Biochemist: A binder has to repay the cost of stripping water from a protein surface, where greasy side chains lie among charges and backbone groups that need hydrogen bonds. Here that surface belongs to a DUF4833 domain-containing protein from the Bacteroidota/Chlorobiota group.

The target sequence is: MRKLFIIVSAILMSTGVFSQPKNYPVPPETKKRLFFIQRNHNENTVIYDTNFDKNGNLIESNPVDVYWIRYQEQEQRMELRAIERRFAFGGKCEKLESNPEYYLLKLAATDKKKLLLKQTSPFKAAIYTKINNKMSVLHHMYIFADNSGIKPTVIYIELFGKDIKTGQKTYEKLINP

The starting minibinder, 68 residues long, is: MRSSRSGSSEEYDEFSSEDREDVRPIVKILFKILKELDTGKGGRFKTKKSRKFRKFSRASFIFILLSN

The two are predicted to dock like this:
């Protein structure tokens, strides 16, 4: 009885109070900004930007620049480690043969959610994805993971965007993705 | 529009230009593309190698996501 009560109390105290993303710093908007990823672990944020040449054209050989902003420290840019780039946050893009204006952006943990990159004007691009069944421009993701066990587990992912047709905010929570 | 909730209505006005009102053909193309990718008919990354690599990448993503 007491042992079960203590375990339940610890779980309840850890599940709802500490991971409030609404107080996290929001990266500045830029024309090249695609989206960012926030996580409950800390305020460090993964940024996804478009790589453009000097003429404002998307660089097809390396279309996405992915890096940290270290908000937990001094807000400095930090490059992804090689393993992060290769297996987690890497911005690997595949040009679509049937629709060559679009690239499929692949993220390791979100391969079930298709992210389509398209340049919209000089020095500007967007990620399109379906959010709550509405075609949206992606703004950011929030990832909530549980570190209390032996192996970290993603509990849910939240997608935030805007409906392309209406400009209204779109939101979807993916449980156990 | 993407950032109107995070701060400034000026960004909303910038993105409401008349060029943006003709988005219906784009939305149709995007739904078609997503449908093709979901069904795997494109075949561009639904190989046996892709499935093995996907399992490895998912585990690595969780570890790296939480470690830094």

Structural biologist: Every structure and outcome here is computed, and none is measured. Each design is made from, and compared with, the best so far, which I call the template. Replacements are always in the binder. The first template is the starting sequence, which cannot be placed reliably on the target.

Biochemist: Rate R to W at position 5, with F to M at position 61, as positive, negative or null for affinity.

Structural biologist: Null, most likely, by prediction. In a binder loop, W5 rests against target H139 and K162, while M61 in helix 3 meets target I83 and F87. These are plausible nonpolar contacts, but there is no dependable earlier pose to compare them with, and neither replacement is kept.

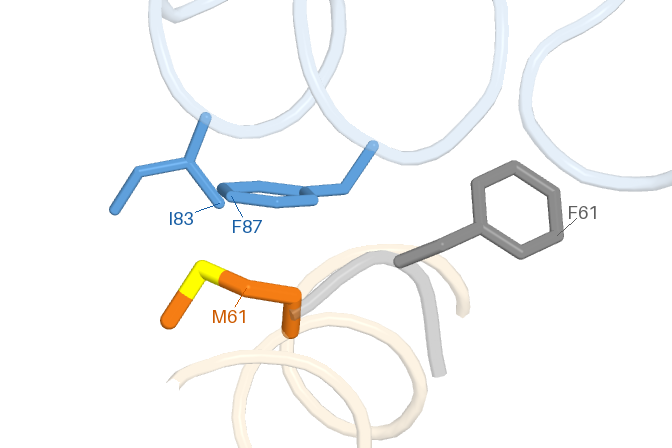
F to M at position 61 near target I83 and F87, with the old binder overlaid on the new pose, the old side chain gray, the new orange and target residues blue. Only one of the repeated predictions is pictured each time, with dashes for its possible hydrogen bonds; a bond that most other predictions lack is treated as absent in the text.

Biochemist: Is E to L at position 10, with S to I at position 60, harmful or helpful to the complex?

Structural biologist: Helpful, by a large predicted margin. Binder loop residue L10 lies against target V26 and hydrogen-bonds through its backbone to target K169. In helix 3, I60 covers target I83 and F87. Both replacements trade a polar side chain for a hydrocarbon, which is probably cheaper to bury, though I cannot divide the credit. Both enter the template.

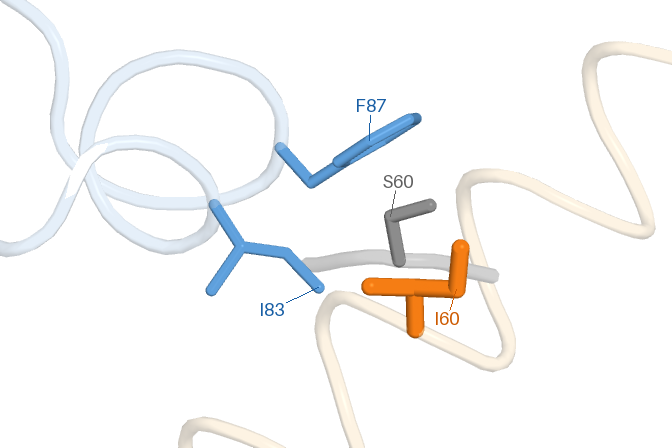
S to I at position 60 beside target I83 and F87.

Biochemist: Does S to Y at position 16, with S to W at position 57, weaken or strengthen binding?

Structural biologist: It weakens predicted binding. Loop position 16 has no lasting contact either way. In helix 3, W57 keeps serine's contact with target F87 and adds R86, but the pose shifts. Binder F56 leaves target F87, and binder R58 loses its hydrogen bond to the backbone of target A108. The bulky indole may be displacing its neighbors.

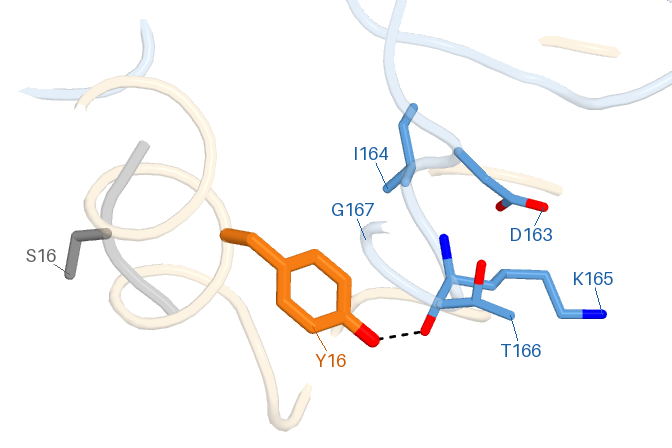
S to Y at position 16, old binder overlaid on the new pose, with target D163 through G167.

Biochemist: How's binding affected by E to V at position 14 and L to K at position 37?

Structural biologist: Negatively, in the prediction. Loop position 14 goes from no stable contact to grazing target K162. In helix 2, L37 leans on target K114, whereas K37 finds no partner, possibly because the lysines repel. Nearby contacts rearrange too: binder I29 gains target L116, while binder L30 loses target Y102.

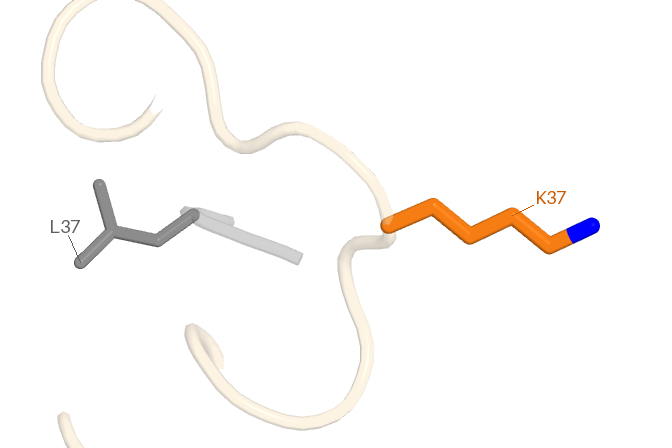
L to K at position 37, with the old binder overlaid on the new pose.

Biochemist: Is the variant with V to Y at position 27 and N to K at position 68 a weaker or stronger partner?

Structural biologist: Far weaker, it appears from the modelling. Y27 in helix 2 keeps target I164 and K165 and adds M135. At the binder's tail, N68 has a backbone hydrogen bond to target R70. K68 instead bonds to target R39, N42 and N44, but brings its positive charge near R70 and R81. Repulsion is a reasonable suspect, although the tyrosine could contribute.

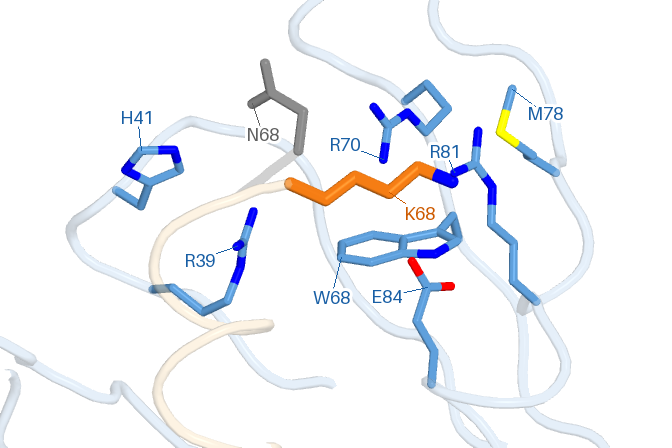
N to K at position 68 among target R39, W68, R70 and R81.

Biochemist: Rate V to L at position 23, with L to F at position 65: positive, negative or null?

Structural biologist: Negative, most likely, for computed affinity. Position 23 in helix 1 touches target I164 either way. In helix 3, F65 retains target R39 and I143 but exchanges F89 for I37, and neighboring binder I64 moves from target I83 and A88 to F89. The ring may fit this spot less comfortably than leucine.

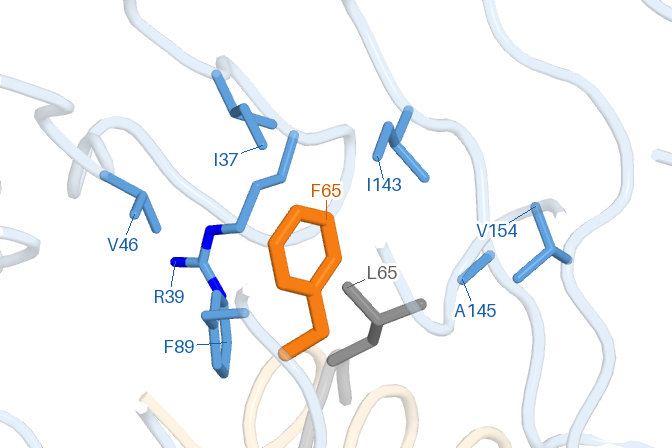
L to F at position 65 with target I37, R39, F89 and I143.

Biochemist: Is F to L at position 15, with L to F at position 66, harmful or helpful?

Structural biologist: Very helpful, as modelled. Binder F15 touches only target K162, whereas L15 also nestles against V137, I164 and G167, making a backbone-to-backbone hydrogen bond with that glycine. In the same binder loop, Y12 gains target K162 and K169. In helix 3, F66 preserves leucine's backbone bond to target H41 and its packing against A145 and N147, and adds D146. Leucine at 15 may let the loop settle closer, but neither replacement is isolated. Both join the template.

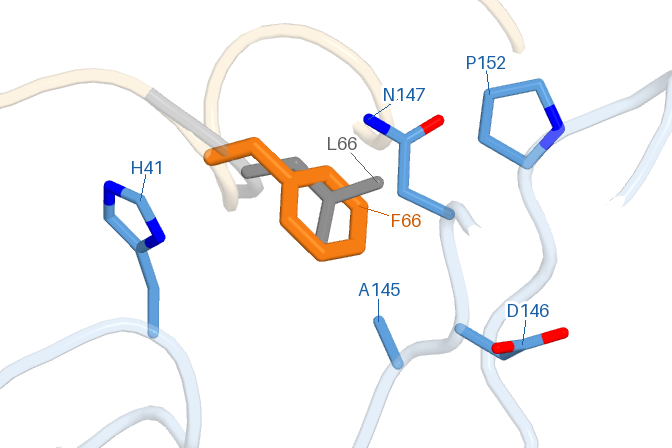
L to F at position 66 with target H41, A145, D146 and N147.

Biochemist: Does I to F at position 26, with F to A at position 53, weaken or strengthen binding?

Structural biologist: It is predicted to weaken it. F26, just before helix 2, keeps target Y128 and adds K118 and I164, but binder V23 loses target Y128 and binder D22 loses its salt bridge to target K124. Position 53 has no persistent target contact before or after, so any effect there might come through helix 3's own packing.

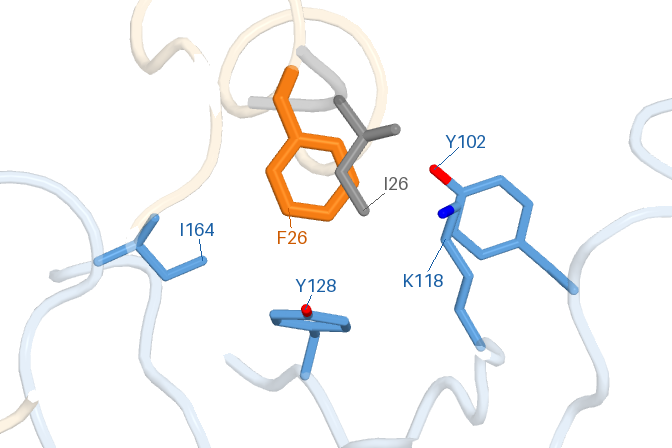
I to F at position 26 with target Y102, K118, Y128 and I164.

Biochemist: How's binding affected by F to W at position 31 and I to V at position 62?

Structural biologist: Negatively, by computation. W31 in helix 2 keeps target K130 and M135 but trades K165 for N133. In helix 3, the shorter V62 holds target P152 and T153 without reaching V154. The pose moves, and binder Y12 comes off target H139, H140 and F160. Either size change might be felt at that distant loop.

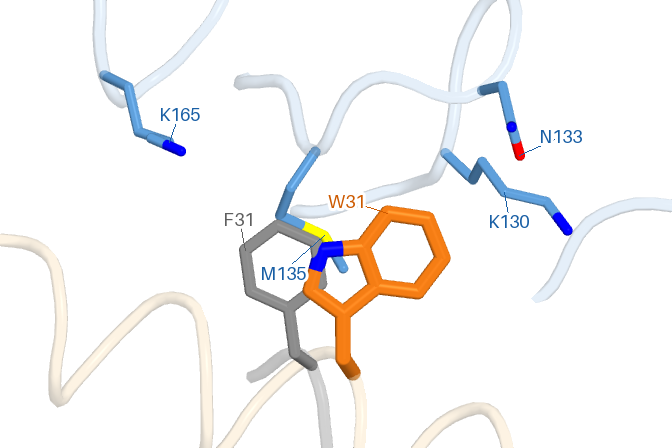
F to W at position 31 with target K130, N133, M135 and K165.

Biochemist: Is the variant with L to Y at position 15 and L to V at position 34 a weaker or stronger partner?

Structural biologist: Weaker, the prediction suggests. Y15 abandons leucine's niche and the bond to target G167, merely brushing target K124. In helix 2, V34 keeps target K114 but loses L116, T129 and M135. Binder D38 gains a salt bridge to target K114, yet the pose shifts and binder Y12 again loses its aromatic neighbors. Tyrosine may be too large, valine too short, or both.

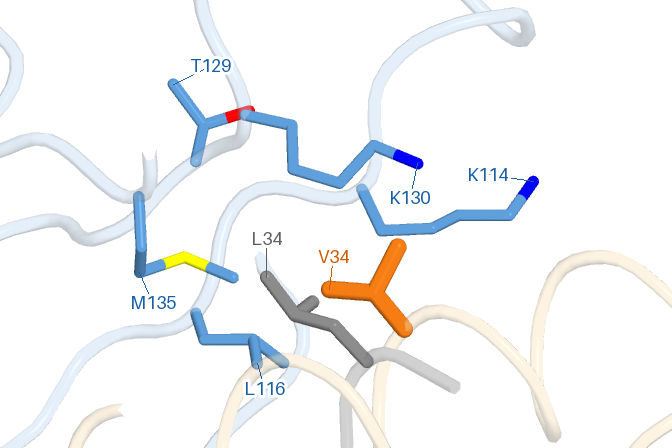
L to V at position 34 with target K114, L116, T129 and M135.

Biochemist: Rate L to S at position 65, with S to H at position 67: positive, negative or null?

Structural biologist: Strongly negative, most likely, for predicted affinity. In the template, both positions hydrogen-bond through their backbones to target R39, and binder L65 packs against target R39, F89 and I143. The variant has no trustworthy placement at all. Losing leucine's nonpolar surface could explain that, as could crowding by histidine.

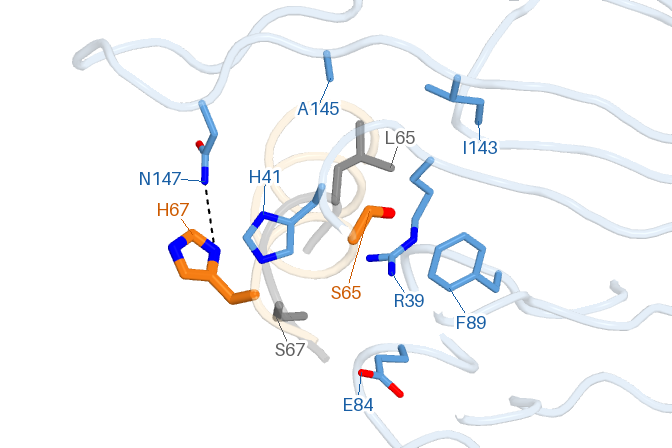
L to S at position 65 and S to H at position 67, with target R39, H41, F89 and I143.

Biochemist: Is L to M at position 15, with R to T at position 58, harmful or helpful?

Structural biologist: Very harmful, in the model. M15 only skims target K162, so being nonpolar seems insufficient to replace branched leucine. In helix 3, R58 hydrogen-bonds to the backbones of target A108, A109 and P177, while T58 engages nothing, presumably for lack of reach. Binder D22 also loses its salt bridge.

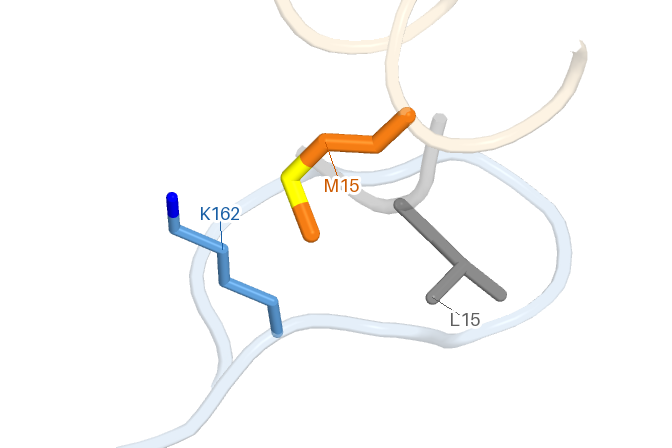
L to M at position 15 near target K162, old binder overlaid on the new pose.

Biochemist: Does G to I at position 7, with I to L at position 33, weaken or strengthen binding?

Structural biologist: Neither; predicted binding is steady. Loop position 7 gives up only a faint touch on target K22 and Y24. In helix 2, L33 keeps target N99, Y102 and L116 and adds L96. This patch seems to accept either isomer, and the template stays unchanged.

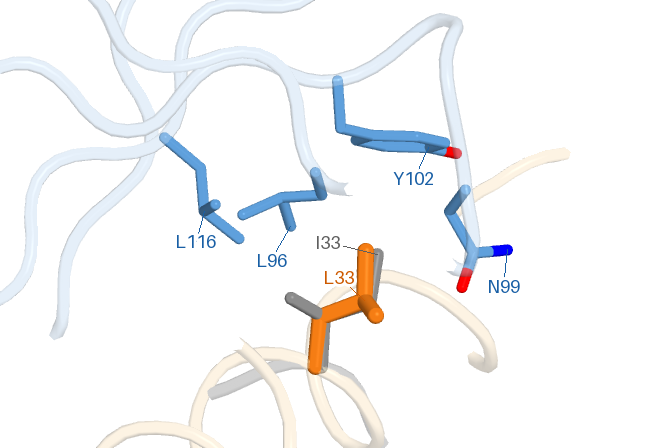
I to L at position 33 with target L96, N99, Y102 and L116.

Biochemist: How's binding affected by G to V at position 7 and E to F at position 11?

Structural biologist: Very negatively, as computed. Both loop positions hardly engage the target in the template. Now both press on target E29, and F11 also reaches target H139. The pose shifts, and binder Y12 loses target H139, H140 and F160. The new ring may compete with that tyrosine, and covering a carboxylate with hydrocarbon may cost something too.

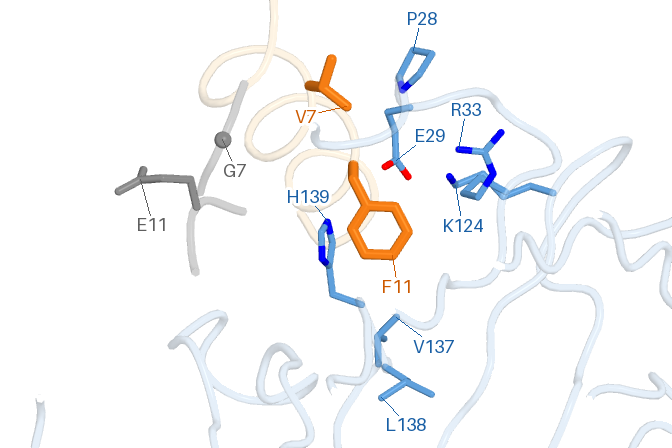
G to V at position 7 and E to F at position 11, old binder overlaid on the new pose, with target E29 and H139.

Biochemist: Is the variant with S to N at position 9 and L to F at position 37 a weaker or stronger partner?

Structural biologist: Apparently neither, by prediction. In the loop, N9 loses serine's hydrogen bond to target Q38 and its contact with H140. Binder F37 keeps target K114 and extends to L96 and L104. The loss and gain may cancel, or both may be minor. Neither replacement is carried forward.

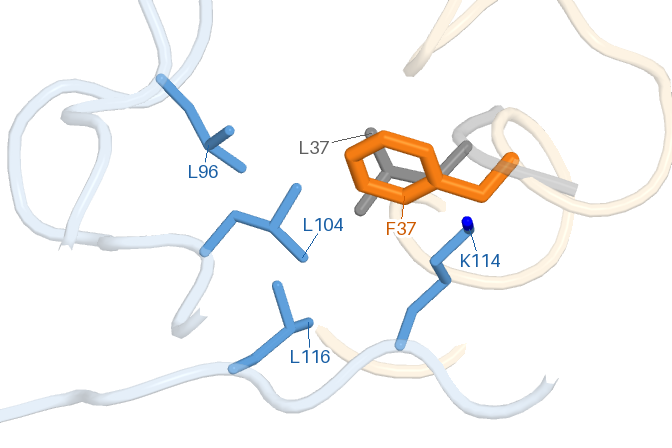
L to F at position 37 with target L96, L104, K114 and L116.

Biochemist: Rate L to Y at position 37, with F to Y at position 61: positive, negative or null?

Structural biologist: Strongly negative, most likely, for modelled affinity. Y37 reaches the same target residues as the tolerated F37, which points suspicion toward helix 3. There Y61 keeps target A88 and A109 but loses A108, and binder R58 loses its bonds to target A108 and A109. Binder D22's salt bridge also goes. A hydroxyl at 61 may disturb this close packing, though the one at 37 isn't cleared.

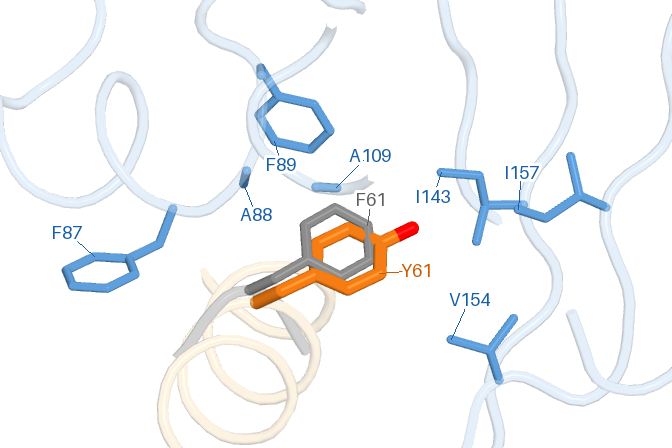
F to Y at position 61 with target F87, A88, F89 and A109.

Biochemist: Is R to I at position 20, with L to R at position 37, harmful or helpful?

Structural biologist: Very harmful, according to the prediction. In helix 1, I20 keeps target T166 and adds G167, but cannot make arginine's hydrogen bond to the backbone of target K165. Binder R37 only grazes target L96 and K114. As with lysine there, a positive charge may suit K114 poorly, but either replacement could dominate.

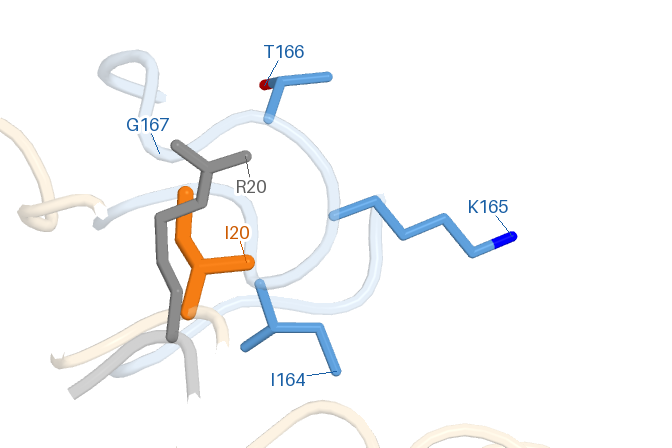
R to I at position 20 with target I164, K165, T166 and G167.

Biochemist: Does D to Q at position 13, with F to Y at position 66, weaken or strengthen binding?

Structural biologist: It weakens computed binding. Loop residue Q13 keeps the backbone bond to target K162 and removes a like charge near target E29. Binder Y66 adds packing on target H41 and hydrogen bonds to the backbones of A145 and D146. Those local gains don't explain the result. The cost may lie in the tail, where binder S67 and N68 lose backbone bonds to target R39 and R70, respectively.

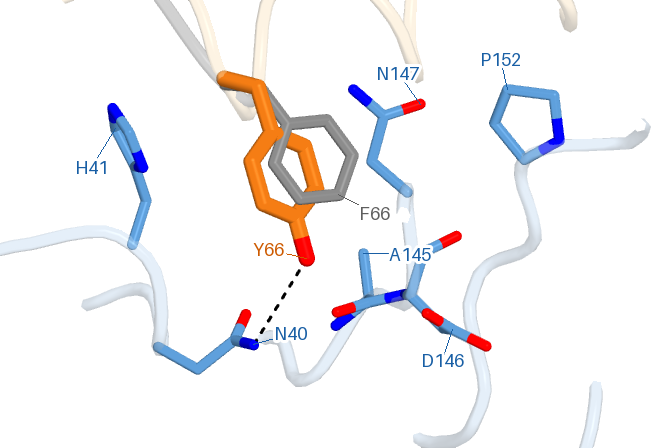
F to Y at position 66 with target H41, A145, D146 and N147.

Biochemist: Which design is best overall?

Structural biologist: The template carrying E to L at position 10, F to L at position 15, S to I at position 60 and L to F at position 66. Its predicted binding is far better than the start's, with a confidently modelled interface.

Its sequence is: MRSSRSGSSLEYDELSSEDREDVRPIVKILFKILKELDTGKGGRFKTKKSRKFRKFSRAIFIFILFSN

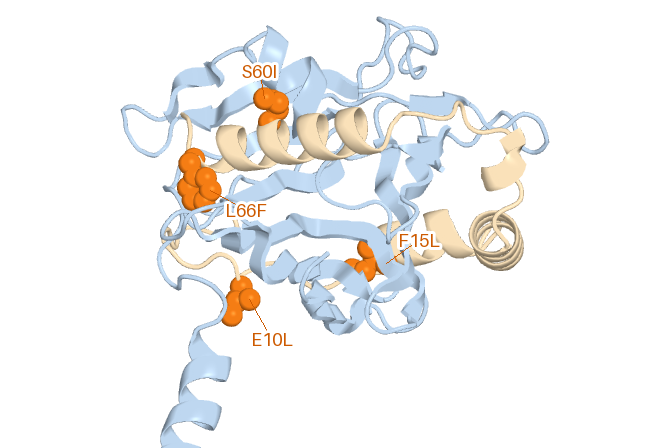
The whole final complex, with the target pale blue, the binder pale orange and side chains that differ from the start as orange spheres.

Biochemist: What does this target want from a binder?

Structural biologist: The predictions favor well-fitted nonpolar side chains supported by hydrogen bonds to the target's backbone, though paired replacements leave each individual preference an inference. In the binder's opening loop, they favor L10 against target F160, aromatic Y12 against target H139, H140 and F160, and leucine at 15 beside target V137 and I164.

In helix 1, they favor R20 bonding to target K165, and acidic E18, D19 and D22 around target K124. Helix 2 offers nonpolar L30, F31, I33 and L34 to the surface around target Y102, L116 and M135, with leucine or phenylalanine at binder position 37.

In helix 3, they favor R58 for its long hydrogen-bonding reach, I60 on target I83 and F87, and nonpolar F61, I62, L65 and F66, followed by a tail bonded to target R39 and R70.

They disfavor positive charge at binder positions 37 and 68, ring hydroxyls at 61 and 66, shorter side chains at 34, 58, 62 and 65, and bulky rings at 11, 15, 26, 57 and 65. A new contact seems worth little when it displaces those already in place.